# Substitutions in a minibinder against putative enoyl-CoA hydratase 1

The surface in question on putative enoyl-CoA hydratase 1 is a stretch of β-strands and adjoining loops, where hydrophobic side chains lie among acidic and basic ones. The binder is a helical protein of 94 residues.

Target sequence: MANKIVPKDELVNYIGTKVEPTGWYEVTQERINEFAHCTGDNYFMHVDVEKAKKTDLGGTIAHGLLTLSLTPYLMHNFPVPENMPHGLNYGYDKVRFLAPVRTGKRVRMHGVVQDVHWKDEHNCKFKVGVTVEIEGEEKPALYAEWILYYETVD

Starting binder: GEREEIIELLFDLIDLIEARKDELDEIIATQLDVALDELLDAIYFDDYDELEKILEDLIKAVKKSDSGGSAEIIKEIMKRLAEFLEKVKEFKNQ

Computed backbone of the complex, before any changes:
């Protein structure tokens, strides 16, 4: 997914700007099962359709961490500096799982740039508050204050 | 709906505070940070009575701590808090 390449000295000007989502992503049972297999988290609420149907949730739900792990995929139109061969996850200041994502629901993400900090000429911590929306639901799946580390070259 | 608006107001407030945190004195910044965590908790539990109480207490606390006059950011935050509180009261009264 494409992000917006901007001059390095202009990146700080994006603090406070909103980043709109571009589309919806469907969270299928198949995707949930793949995440369960990959992580070993096979708790029945995620993978046992018949047992999950008998709960108050009425069916399986995505792992909260699956939804968080989708954020790099859902990241669109975020400003990134020019001449950046790679960025890395640095951390999070806050993560809150606010509502379950039921199997078959679609999600998308919007963000707001919260901070841009250049440690030196080539090293930047970029903080964005991200919200993962659930289509048709008022409460988002999660809110996170995501810190990316951008390394640039000349 | 109105619930969606309340949630949007919360996250707009969080983003404003976090983007401009270095413009706030340490006491006010700490009060806001604690309150934001409490507001997120109230949203998680759908506790609109608690949401209203947190907002009322926060407005009072920020006013009391703003002893040096009102900086531009404090005026903006107080405006957002008042709007947020009013919307929560309207939602509760349906």
């Amino acid at each position: 997914m494409a992000n917006k390449i901007v001059p390095k000295d202009e990146l700080v000007n994006y603090i406070g700007t909103k980043v709109e989502p571009t589309g919806w992503y469907e969270v299928t049972q198949e995707r949930i099962n793949e995440f369960a297999h990959c992580t070993g988290d096979n708790y029945f609420m995620h993978v046992d359709v018949e047992k999950a149907k008998k709960t108050d949730l009425g069916g399986t739900i995505a792992h909260g961490l699956l939804t968080l792990s989708l954020t790099p995929y859902l990241m669109h139109n975020f400003p990134v500096p020019e001449n950046m061969p790679h960025g890395l996850n640095y951390g999070y200041d806050k993560v809150r799982f606010l509502a379950p994502v039921r199997t078959g629901k679609r999600v998308r993400m919007h963000g707001v740039v919260q901070d841009v900090h250049w440690k030196d000429e080539h090293n930047c911590k970029f903080k964005v508050g991200v919200t993962v929306e659930i289509e048709g639901e008022e409460k988002p799946a999660l809110y996170a204050e995501w810190i990316l580390y951008y390394e640039t070259v000349d | 709906g109105e619930r969606e608006e309340i949630i949007e107001l919360l996250f707009d407030l969080i983003d404003l505070i976090e983007a401009r945190k270095d413009e706030l004195d340490e006491i006010i910044a700490t009060q806001l940070d604690v309150a934001l965590d409490e507001l997120l908790d109230a949203i998680y539990f759908d506790d609109y009575d608690e949401l209203e109480k947190i907002l009322e207490d926060l407005i009072k606390a920020v006013k009391k701590s703003d002893s040096g006059g009102s900086a531009e950011i404090i005026k903006e935050i107080m405006k957002r808090l008042a709007e947020f509180l009013e919307k929560v009261k309207e939602f509760k009264n349906q």

All structures and binding changes here come from computational prediction, with nothing measured in the lab. Each step makes substitutions in the baseline, the best binder so far. The first baseline is the starting design, which has no reliably modelled position on the target.

## Step 1: I7A

What happens when an isoleucine in the binder's first helix shrinks to alanine?

Result: I7A is predicted to weaken binding. Alanine offers less hydrophobic surface, but neither version docks convincingly, so no lost contact can be identified.

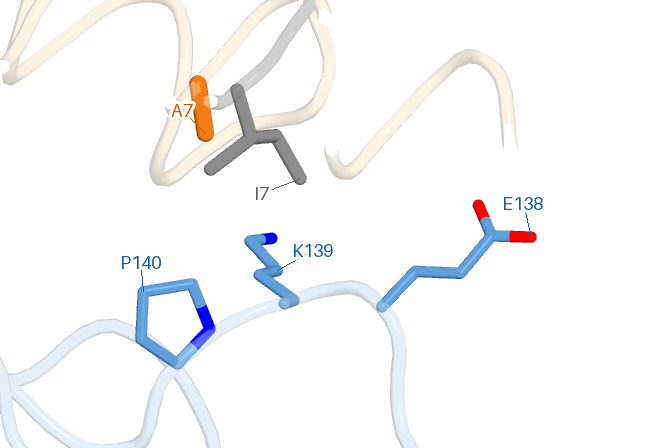
I7A beside target E138, K139 and P140, with the old side chain gray, the new one orange and target residues blue. The close-ups each come from a single predicted structure, whose polar contacts are dashed; the text follows the consensus of the predictions, so the two can differ.

## Step 2: I7Y, D15L, D46W

What if helix 1 takes a tyrosine and a leucine, and a loop takes a tryptophan?

Result: Together they are predicted to weaken binding. They add bulk and remove two negative charges, but the placement stays uncertain and none can be blamed individually.

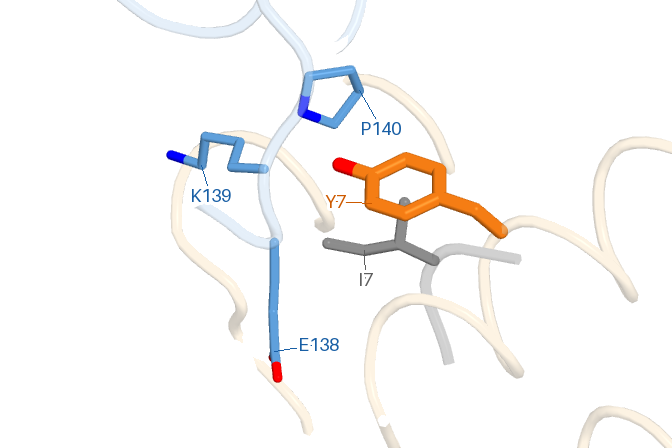
I7Y beside target E138, K139 and P140.

## Step 3: F11Q, I14V, L40D

How does the binder fare with less hydrophobic side chains in helices 1 and 2?

Result: Predicted binding weakens. Losing nonpolar surface could affect the fold or the interface, and without a dependable pose we cannot tell which.

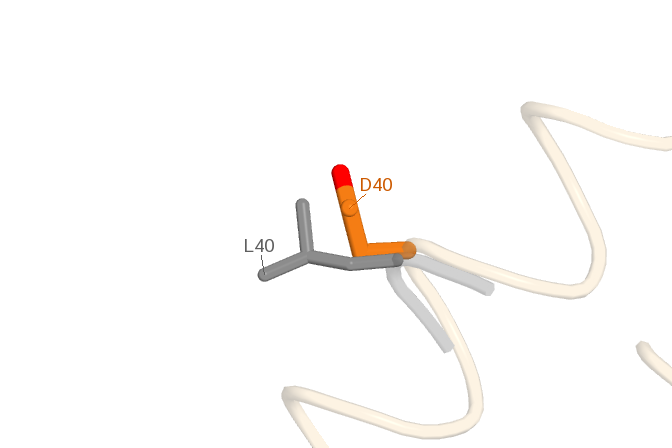
L40D, with the old binder laid onto the new pose and no target residue near enough to draw.

## Step 4: R3V

What does valine do in place of the arginine near the start of helix 1?

Result: It is predicted to weaken binding. A long, positive side chain becomes short and nonpolar, but there are still no trustworthy contacts to explain the effect.

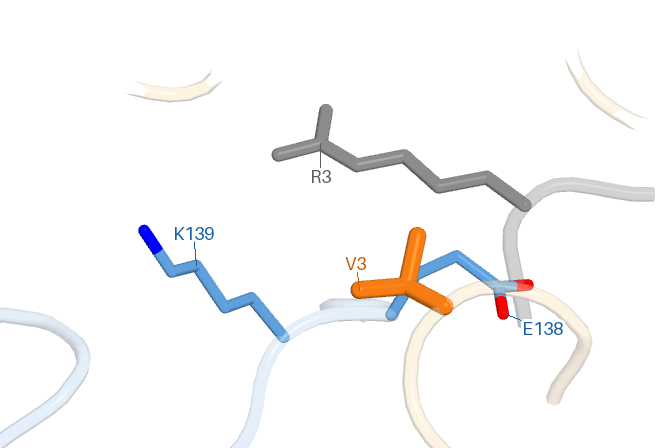
R3V beside target E138 and K139.

## Step 5: D46N

What if the loop aspartate keeps its shape but loses its charge?

Result: Weaker binding is predicted for D46N. The charge may be useful, although the unsettled pose leaves that a guess.

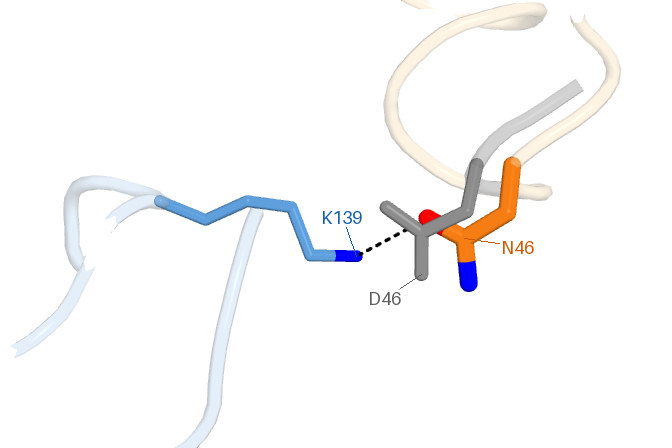
D46N beside target K139.

## Step 6: R3P, F11D, D46S

What follows from proline and aspartate in helix 1, with serine in the loop?

Result: The set is predicted to weaken binding, so the starting design remains the baseline. Proline and aspartate are often poor helix formers, but with docking unresolved the cause is unknown.

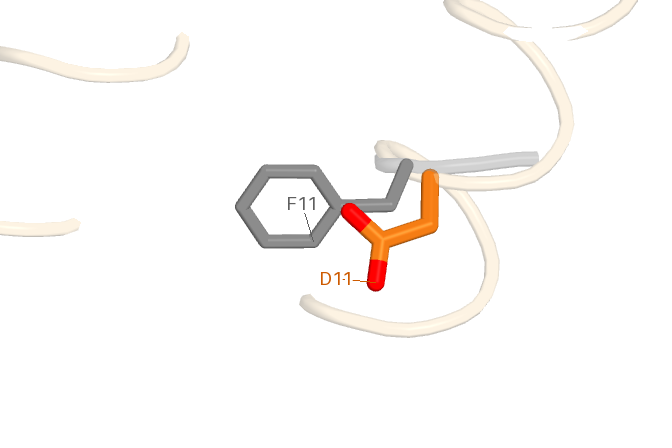
F11D, with the old binder laid onto the new pose and no target residue near enough to draw.

## Step 7: A19V

What comes of a slightly larger side chain late in helix 1?

Result: A19V is predicted to strengthen binding and becomes the baseline. The binder now has a credible pose, with V19 resting against target I15 and G16. Glycine has no side chain, so valine's extra methyl groups plausibly fill the space beside it and help seat the helix.

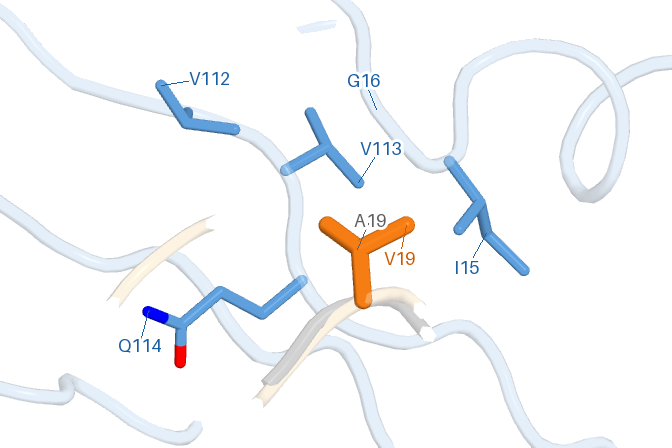
A19V among target I15, G16, V112, V113 and Q114.

## Step 8: G1N, R3D, I43E

What if the first residue becomes asparagine while each of the first two helices gains an acid?

Result: This is predicted to weaken binding sharply, and the baseline stands. Before, binder G1 grazed target E138, R3 formed a salt bridge with it, and I43 made a backbone hydrogen bond to target K139. Now the pose is uncertain again. Repulsion between D3 and E138 is a reasonable suspect, though the substitutions are not tested separately.

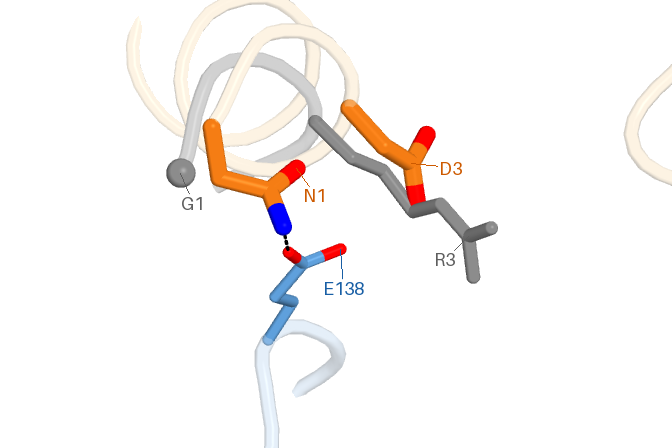
R3D and G1N beside target E138.

## Step 9: E4K, L16Y, A71V

How does a charge reversal in helix 1 work alongside larger side chains in helices 1 and 4?

Result: The trio is predicted to strengthen binding, and all three carry forward. Binder K4 lies against target E138 as E4 did, but the charges are now complementary. Positions 16 and 71 make no consistent target contact before or after. Binder I7 also gains contact with E138, while D22 comes near the like-charged target D115. The reversal is an attractive explanation, but it is not isolated.

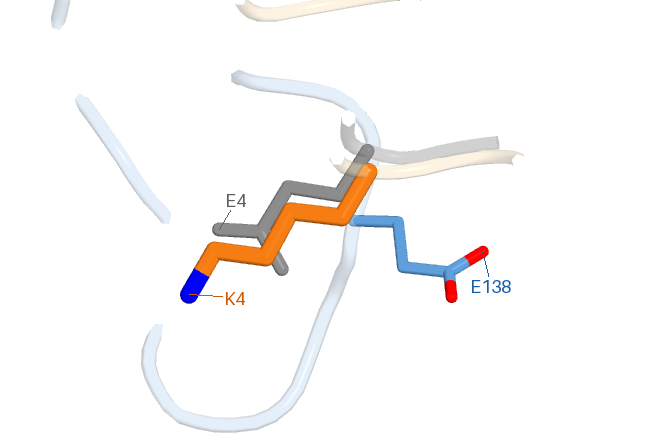
E4K beside target E138.

## Step 10: G1L, D37Q, L40G

What about leucine at the N-terminus, with glutamine and glycine in helix 2?

Result: Predicted binding weakens greatly, and the substitutions are dropped. In the baseline, binder D37 forms salt bridges with target K94 and R96, L40 leans on K94, and G1 just brushes E138. The variant has no reliable pose. Glutamine cannot form salt bridges, and glycine removes packing and can loosen a helix, so either may contribute.

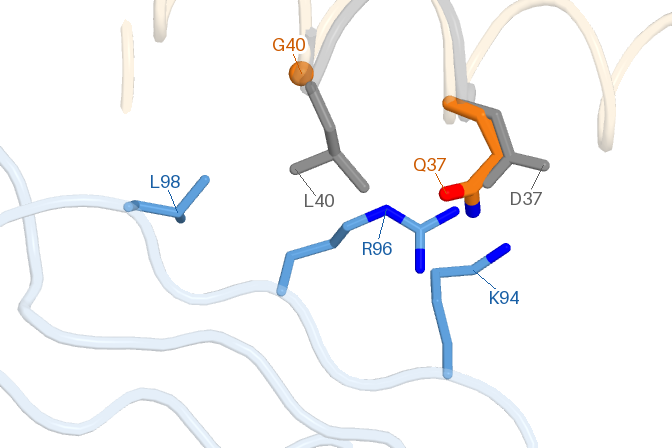
D37Q and L40G near target K94, R96 and L98, with the variant laid onto the earlier design's pose.

## Step 11: D15N

What happens when an aspartate in helix 1 becomes its neutral amide?

Result: D15N is predicted to strengthen binding substantially and joins the baseline. Like aspartate, asparagine touches target V112 and hydrogen-bonds to Q114, while binder D33 loses its salt bridge with target K94. These contacts do not explain the gain. Perhaps a neutral group is easier to bury beside valine than a charged one.

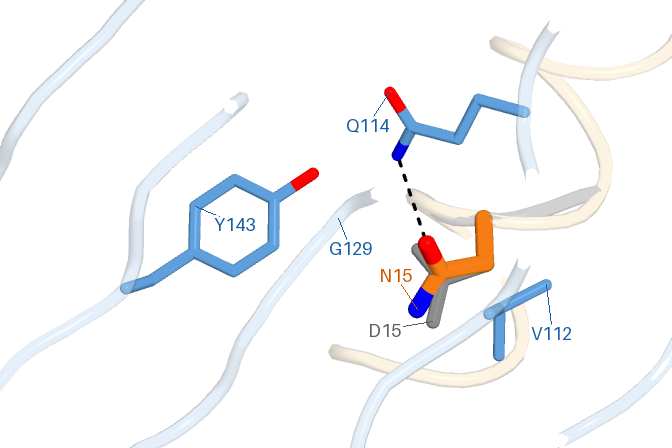
D15N among target V112, Q114, G129 and Y143.

## Step 12: R3V

How does valine at position 3 behave in the current baseline?

Result: Predicted binding is essentially unchanged, and R3 stays. V3 still touches target E138 but cannot form arginine's salt bridge. Binder K4 gains a backbone hydrogen bond to E138, I7 shifts from E138 toward target P140, and F11 leaves target L98. Gains and losses may cancel. The contrast with step 4 shows that a substitution's effect can depend on the surrounding sequence.

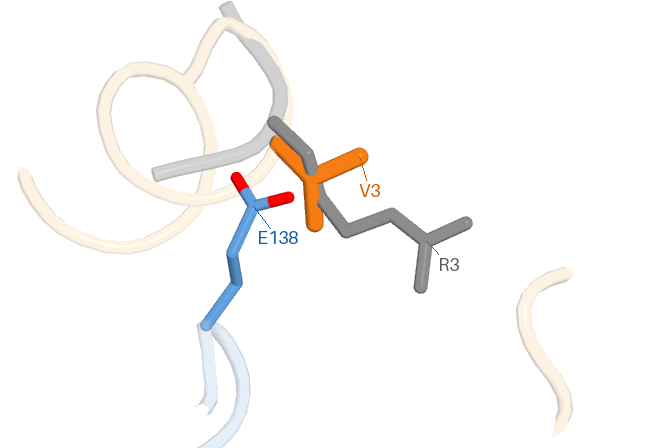
R3V beside target E138.

## Step 13: I7M, F11Y, Y44I

What if helix 1 takes methionine and tyrosine, while a tyrosine in helix 2 becomes isoleucine?

Result: A large weakening of binding is predicted, and the baseline holds. Binder position 7 trades target E138 for P140, keeping K139. Position 11 stays on target P140 but exchanges L98 and Y143 for H110 and T131. I44 keeps target L98 and the backbone hydrogen bond to K139, but loses F97. Binder R3's salt bridge to target E138 and V19's contact with Q114 also go. Poorer hydrophobic packing is plausible, though no single substitution can be held responsible.

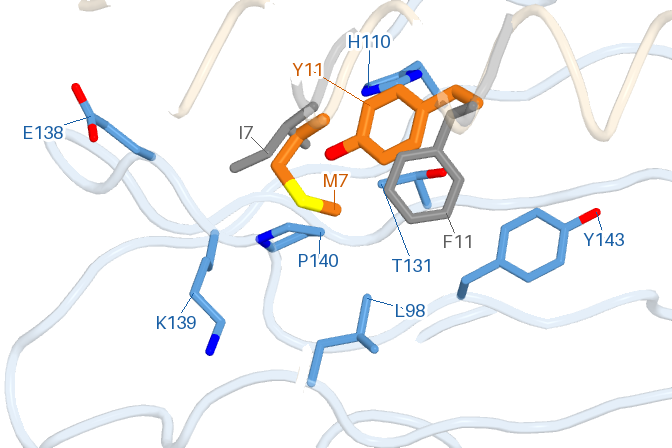
F11Y and I7M among target L98, H110, T131, E138, K139, P140 and Y143.

## Step 14: N15R

What does a long, positive side chain do at position 15?

Result: N15R is predicted to weaken binding, so asparagine stays. Arginine still touches target V112 but loses the hydrogen bond to Q114. Binder E18 loses its salt bridge with target K127 and V19 leaves Q114, while F11 gains target T131. With step 11, this suggests the site prefers a compact, neutral hydrogen-bonding group to either charged residue.

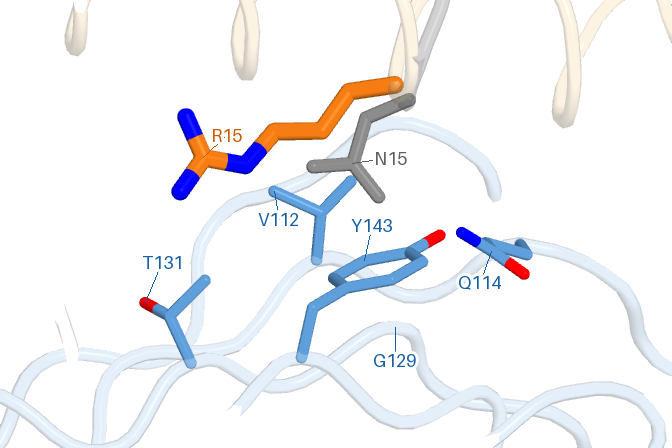
N15R among target V112, Q114, G129, T131 and Y143.

## Step 15: R3V, F11I, I14A

What happens when three side chains along helix 1 all get smaller?

Result: The combination is predicted to strengthen binding and is kept. Binder V3 stays against target E138, exchanging the salt bridge for a backbone hydrogen bond, and G1 and K4 gain such bonds to E138 too. I11 keeps target Y143 and trades L98 and P140 for T131. A14 still touches Y143, and I7 moves from E138 toward P140. Smaller side chains may let the helix sit closer. Since R3V alone made little difference in step 12, the gain probably involves position 11, position 14 or the combination.

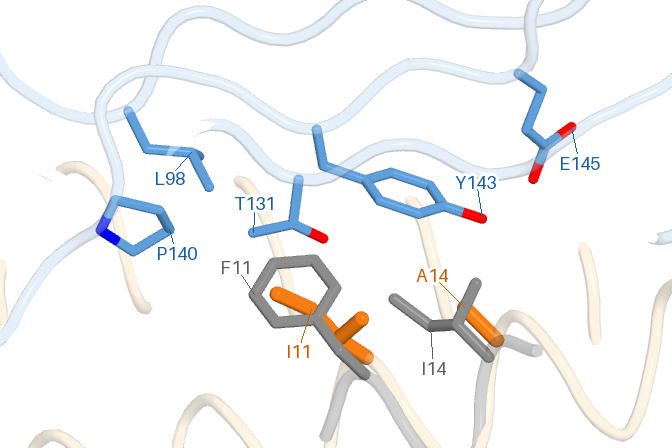
F11I and I14A among target L98, T131, P140, Y143 and E145.

## The final design

The best design overall comes from step 15 and carries R3V, E4K, F11I, I14A, D15N, L16Y, A19V and A71V. It has a confidently modelled interface and is predicted to bind far more strongly than the start.

Final binder: GEVKEIIELLIDLANYIEVRKDELDEIIATQLDVALDELLDAIYFDDYDELEKILEDLIKAVKKSDSGGSVEIIKEIMKRLAEFLEKVKEFKNQ

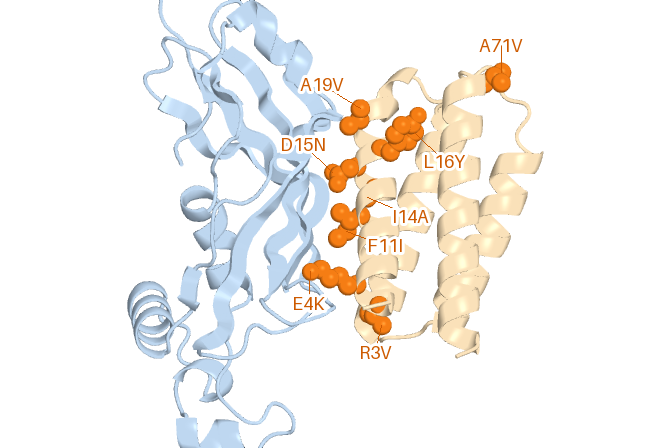
The final complex, with the target pale blue, the binder pale orange and side chains that differ from the start as orange spheres.

## What this target wants

Along helix 1, the predictions favor modest hydrophobic side chains: I7 on target K139 and P140, I11 on T131 and Y143, A14 on Y143, and V19 on G16. Binder position 15 does best with neutral asparagine, hydrogen-bonded to target Q114. V19 and N15 have the clearest support, since each improved the prediction alone.

Complementary charges surround this packing. Binder K4 pairs with target E133, E18 with K127 (despite nearby E145), D33 again with K94, D37 with K94 and R96, and D46 with K139. Backbone hydrogen bonds link binder G1, V3 and K4 to target E138, and I43 and Y44 to K139. Hydrophobic L40 and Y44 cover target L98.

The predictions argue against aspartate or arginine at binder position 15. More tentatively, because these were tested in groups, they disfavor acids facing target E138, tyrosine at position 11, and stripping the charge from D37 or the bulk from L40 and Y44.